# Greasy Loops, Lysine Edges: A Nanobody on a UPF0102 Protein

How does a small protein hold a surface that is mostly greasy, but edged with lysines and crossed by loops whose backbone is open to hydrogen bonds? Oily side chains can cover the first part, but they leave polar groups unsatisfied. Polar side chains can serve the backbone, but they sit poorly against aromatic rings. That was the problem posed by UV26_C0029G0009, a bacterial UPF0102 protein, and the binder set against it was a nanobody. Everything here, structures and outcomes alike, was computed; nothing was measured at the bench.

Target sequence: MSTPIKKTGAEGEKIAERYLLSRGYKILKRNWFCYAGELDIVAFKHKLIFVEVKTLSRKVGEDPSVMLTRRKRLKWYHTSNYFLLRHWLLGADWRYDFVGVIKDGEKYLLKHYKNISIP

Starting nanobody: QVQLQESGGGLVQAGGSLRLSCAASGRTFSLYLMGWFRQAPGKEREFVAAVVLSSGRTYYADSVKGRFTISRDNAKNTVFLQMNSLKPEDTAVYYCAGRDRTSLGSVGDPDLYWGKGTQVTVSS

## The starting interface

Numbering ran sequentially along each chain. In the starting model, the target's W88 was the hub, touched by the binder's L33, F37, F47, A50, A97, R99 and L112. Nearby, the binder's Y32 and R99 used their side chains to hydrogen-bond to the target's backbone. Farther along CDR3, L104 met F44, V107 met F83 and H87, and the backbone of G105 hydrogen-bonded to K26.

## The W88 loop, from CDR1 to CDR3

The first variant was T28I+Y32F+S103P. In CDR1, Y32 hydrogen-bonded to the backbone of the target's L90, while T28 and CDR3's S103 had no lasting target contact. The variant is predicted to be strongly damaging, so the parent sequence stood. The model gave no trustworthy placement for the new side chains. Phenylalanine keeps the ring but lacks the hydroxyl, so a lost hydrogen bond may have contributed.

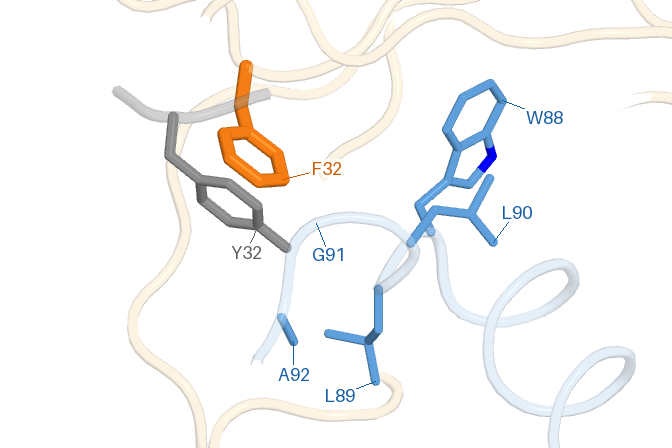
Close-up of Y32F, with the old side chain in gray, the new one in orange and the target's W88, L89, L90, G91 and A92 in blue. Here and below, any dashes link polar atoms that lie close in one sampled model; some don't hold up in repeat predictions, and the text doesn't count them.

Next came A97L+G98R+L104W, all in CDR3. A97 lay against the target's W88, G98 only grazed it, and L104 covered F44. By the model, this variant is much less likely to bind, and it was dropped. Its new contacts could not be read with any confidence. All three side chains grew, so crowding is a fair guess, though not one that can be pinned on a single mutation.

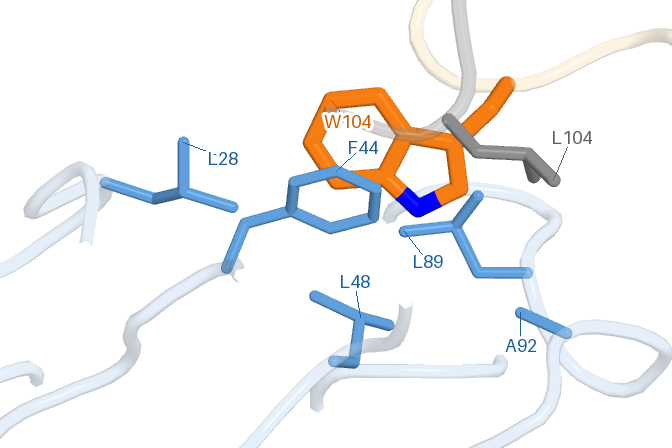
Close-up of L104W, with the target's L28, F44, L48, L89 and A92 drawn.

Y32S+L33I returned to CDR1, where Y32 held the L90 backbone and its neighbor L33 packed against the target's W88 and L90. The pair is predicted to impair binding severely, and the parent sequence was kept. No reliable pose emerged. Serine is small and has no aromatic ring, so it probably could not replace tyrosine; isoleucine is about as greasy as leucine, which leaves its share unclear.

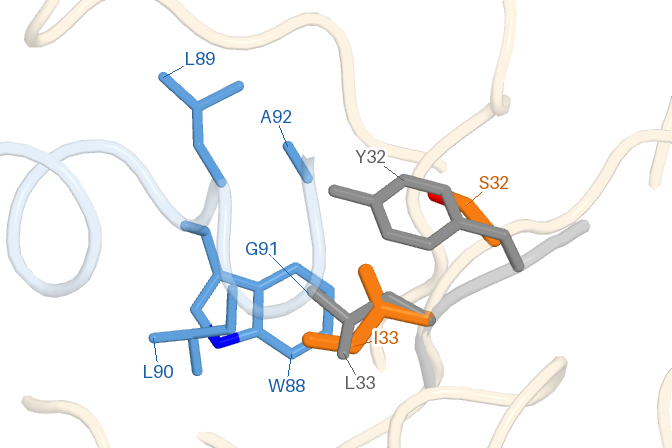
Close-up of L33I and Y32S, the variant laid onto the earlier design's pose, with the target's W88, L89, L90, G91 and A92 drawn.

R99P+V107A changed two CDR3 contacts. The side chain of R99 hydrogen-bonded to the backbone of the target's H87 and lay along W88 and L89; V107 sat on F83 and H87. Here too the prediction is strongly damaging, and the variant was not carried forward. The new contacts stayed unresolved. Proline cannot supply arginine's polar side chain, and alanine offers less greasy surface than valine, so either loss could have mattered.

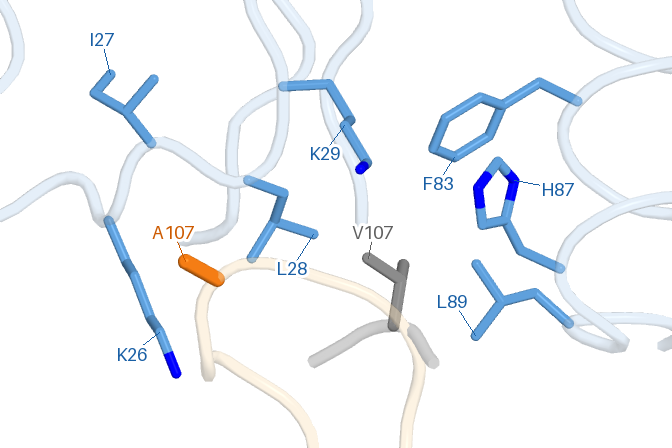
Close-up of V107A, the variant laid onto the earlier design's pose, with the target's K26, I27, L28, K29, F83, H87 and L89 drawn.

The next variant, G98S+G105P+L112V, stayed in CDR3. G98 brushed the target's W88, L112 packed on it, and G105 made its backbone hydrogen bond to K26. It is predicted to be damaging, plainly though not drastically, and the parent sequence remained. With no dependable pose, the cause is open; proline's stiffness may have disturbed the backbone at 105.

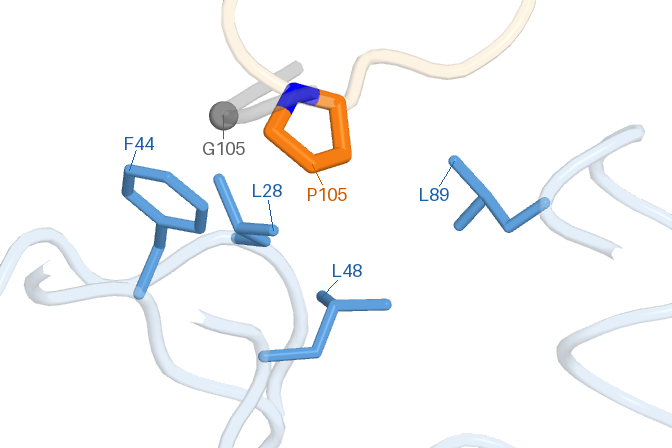
Close-up of G105P, with the target's L28, F44, L48 and L89 drawn.

## The F44 surface and the lysine strand

L104I+G108D moved toward the target's strands. L104 touched F44 alone, and G108 had no steady partner. The pair is predicted to improve binding, and it became the new parent sequence. I104 now reached F44, L48, L89 and A92, D108 formed a salt bridge with the target's K29, and Y32 gained contact with A92. Broader greasy cover and an acid beside a lysine both make chemical sense, but the two mutations were never separated.

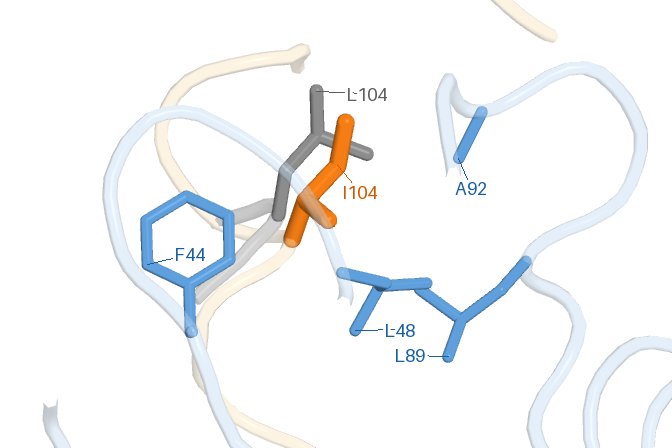
Close-up of L104I, with the target's F44, L48, L89 and A92 drawn.

From that parent came L33I+V107A+L112F. L33 lay on the target's W88 and L90, L112 on W88, and V107 by now on L28, K29, F83 and H87. This variant is far less likely to bind, by the model, and was set aside. Its pose was too uncertain to interpret. Alanine's smaller surface at 107 is one plausible reason, with the other two mutations equally under suspicion.

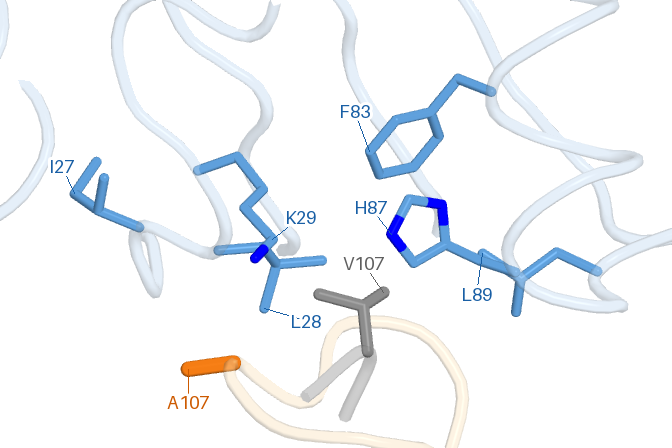
Close-up of V107A, the variant laid onto the earlier design's pose, with the target's I27, L28, K29, F83, H87 and L89 drawn.

S30G+T102S+V107L took position 107 the other way in size. V107 held the same four target residues, while S30 in CDR1 and T102 in CDR3 had no lasting contact. The variant is predicted to be advantageous, and it became the parent sequence. L107 kept all four partners and added L89, while G30 and S102 still touched nothing steadily. Leucine's larger greasy side chain probably helped, though its companions may share the credit.

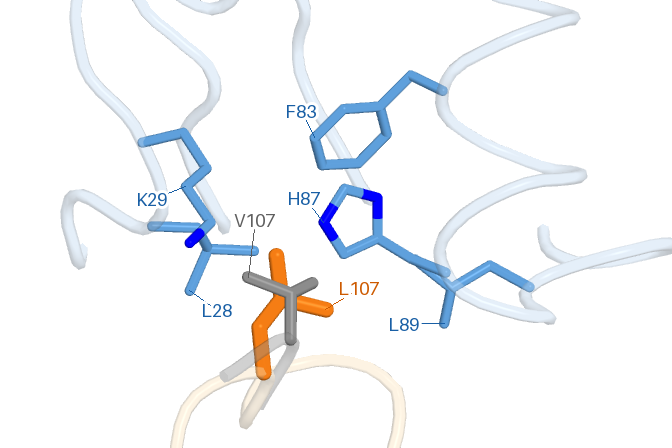
Close-up of V107L, with the target's L28, K29, F83, H87 and L89 drawn.

## Charge and polarity across the patch

I104E+S106V+L112K put charge into CDR3. I104 covered the target's F44, L48, L89 and A92; L112 packed on W88; S106 just brushed K26. It is predicted to be strongly damaging, and the parent sequence held. No confident set of contacts replaced the old ones. Charged side chains at 104 and 112 would suit such greasy surroundings badly, which is the likeliest reading.

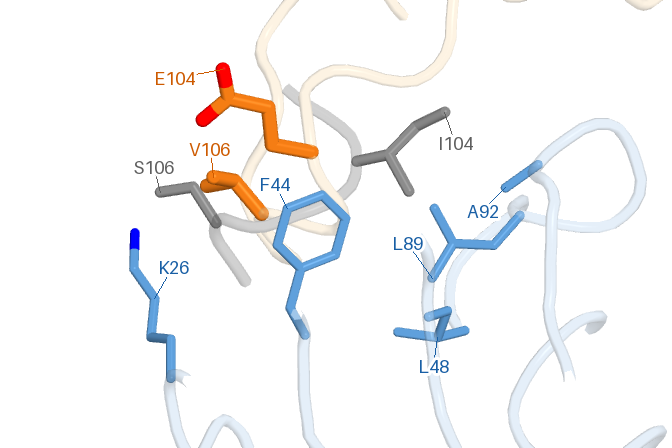
Close-up of I104E and S106V, with the target's K26, F44, L48, L89 and A92 drawn.

L33T+Y59R+R99A spread across all three CDRs. L33 met the target's W88 and L90, and Y59 met L90. R99 hydrogen-bonded to the backbone of both H87 and W88 while packing on W88 and L89. The model expects a severe loss of binding, so nothing was carried forward. The replacements had no settled placement. Alanine cannot make arginine's side-chain hydrogen bonds, a probable part of the loss.

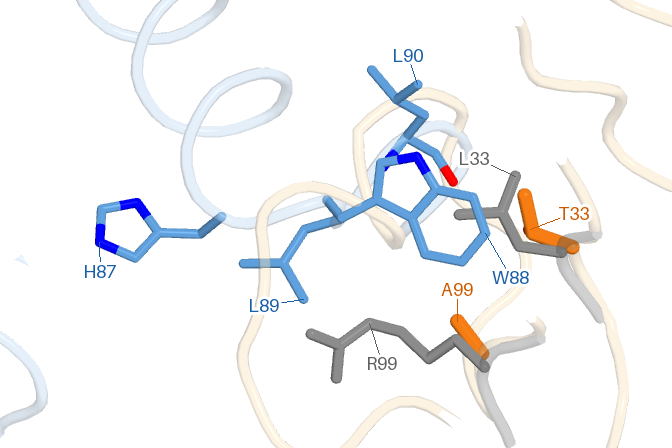
Close-up of R99A and L33T, the variant laid onto the earlier design's pose, with the target's H87, W88, L89 and L90 drawn.

## Position 104 and its neighbors

M34V+I104M paired a CDR1 residue that only skimmed the target's W88 with I104 and its four partners. The combination is predicted to impair binding, and the parent sequence stayed. V34 still skimmed W88, but M104 kept only A92. Y59 gained a side-chain hydrogen bond to the backbone of G91, while Y32 lost its packing there. The reduced greasy contact at 104 is the likelier explanation.

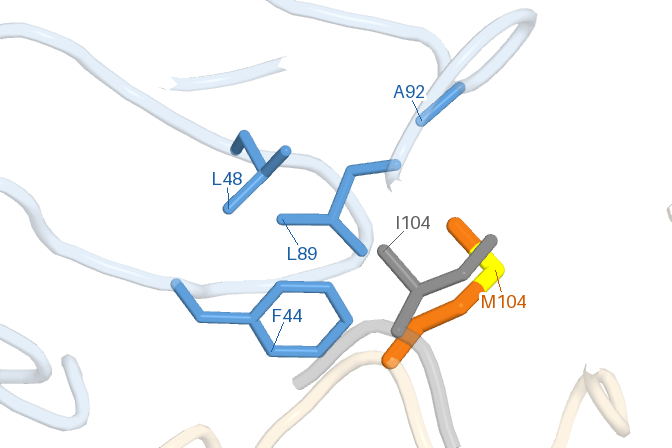
Close-up of I104M, with the target's F44, L48, L89 and A92 drawn.

I104L+L112S tried leucine at 104 again, now in the improved parent, and removed the greasy side chain that L112 laid on the target's W88. By the model, the variant is less likely to bind, and it was not kept. L104 touched only A92, and S112 barely reached W88. Serine is small and polar, so a weaker hold on the tryptophan fits, alongside the contacts lost at 104.

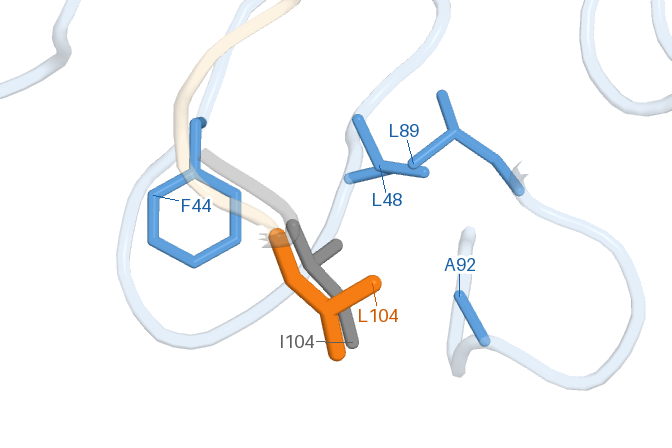
Close-up of I104L, with the target's F44, L48, L89 and A92 drawn.

I104V+G105Y+S106R altered three neighbors: I104 with its four partners, G105 with its backbone hydrogen bond to the target's K26, and S106, which only grazed K26. The variant is predicted to be damaging, and the parent sequence was retained. V104 lost A92. Y105 packed on L28 and F44, but the K26 hydrogen bond was gone, and R106 found no steady partner. The new aromatic contact apparently did not make up for those losses.

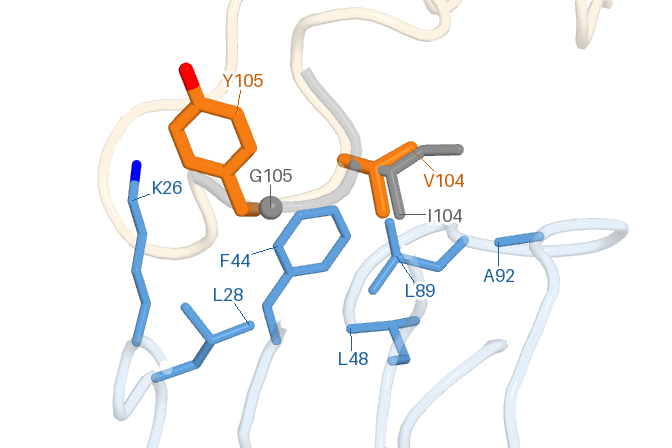
Close-up of I104V and G105Y, with the target's K26, L28, F44, L48, L89 and A92 drawn.

## The end of CDR3 and the G91 backbone

P110D+D111A+L112I worked at the end of CDR3. L112 packed on the target's W88; P110 and D111 had no lasting contact. This variant is predicted to be more favorable for binding, and it became the parent sequence. I112 still packed on W88, and D110 and A111 remained without steady partners. The contacts, then, do not explain the gain.

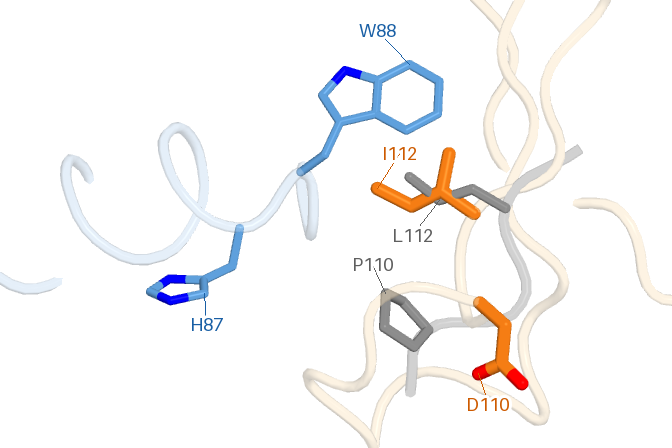
Close-up of L112I and P110D, with the target's H87 and W88 drawn.

V52Q+I104L joined CDR2 to CDR3. V52 lightly touched the target's L90 and G91, and I104 covered F44, L48, L89 and A92. The pair is predicted to impair binding, so the parent sequence was left unchanged. Q52 packed on G91 and hydrogen-bonded to its backbone, yet L104 kept only F44 and A92. The lost greasy contact may have outweighed the polar gain.

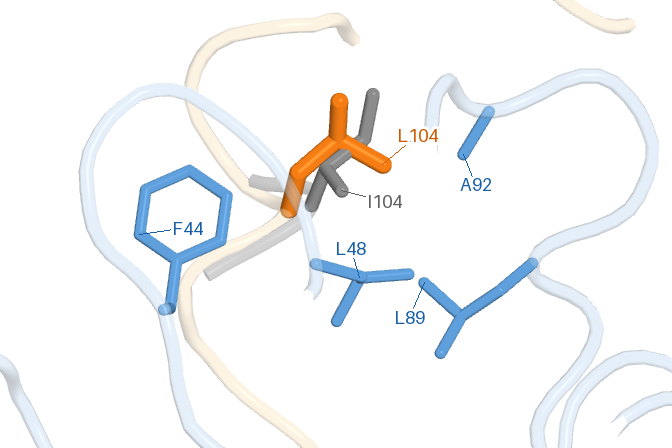
Close-up of I104L, with the target's F44, L48, L89 and A92 drawn.

The best design overall was therefore the parent that emerged from P110D+D111A+L112I, which also carried L104I+G108D and S30G+T102S+V107L. By the model, it is far more likely to bind than the starting nanobody, though its predicted interface earned only moderate confidence.

Final nanobody: QVQLQESGGGLVQAGGSLRLSCAASGRTFGLYLMGWFRQAPGKEREFVAAVVLSSGRTYYADSVKGRFTISRDNAKNTVFLQMNSLKPEDTAVYYCAGRDRSSIGSLDDDAIYWGKGTQVTVSS

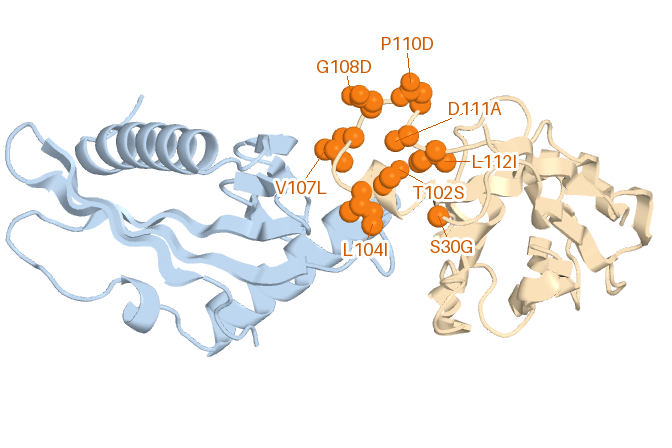
The whole final complex, with the target in pale blue, the binder in pale orange and the side chains that differ from the start as orange spheres.

## What this target wants from a binder

Around the target's W88 and L90, the predictions favored a greasy base with a few well-placed polar groups. L33 and position 112 supplied grease: threonine at 33 and serine or lysine at 112 appeared only in variants that fared worse. Shape may matter too, since isoleucine at 33 also came with losses, while at 112 it was the one replacement found in an improved variant. Y32 and R99 combined packing with side-chain hydrogen bonds to the target's backbone, and every variant that replaced either was predicted to be strongly damaging.

Against F44, L48, L89 and A92, isoleucine at 104 was favored. Leucine, methionine and valine made fewer contacts there, and tryptophan and glutamate came with severe predicted losses. At 107, leucine was favored over valine, and alanine was best avoided. G105 seemed worth keeping for its backbone hydrogen bond to K26. An acid at 108 suited nearby K29, but that salt bridge was not among the final model's main contacts, so it is a weaker lesson.

Every variant combined mutations, so these are preferences, not isolated effects. Taken together, the predictions favored fitted greasy side chains over the hydrophobic patch, polar side chains where the loop backbone could be reached, and no charge pressed against F44 or W88 without a partner.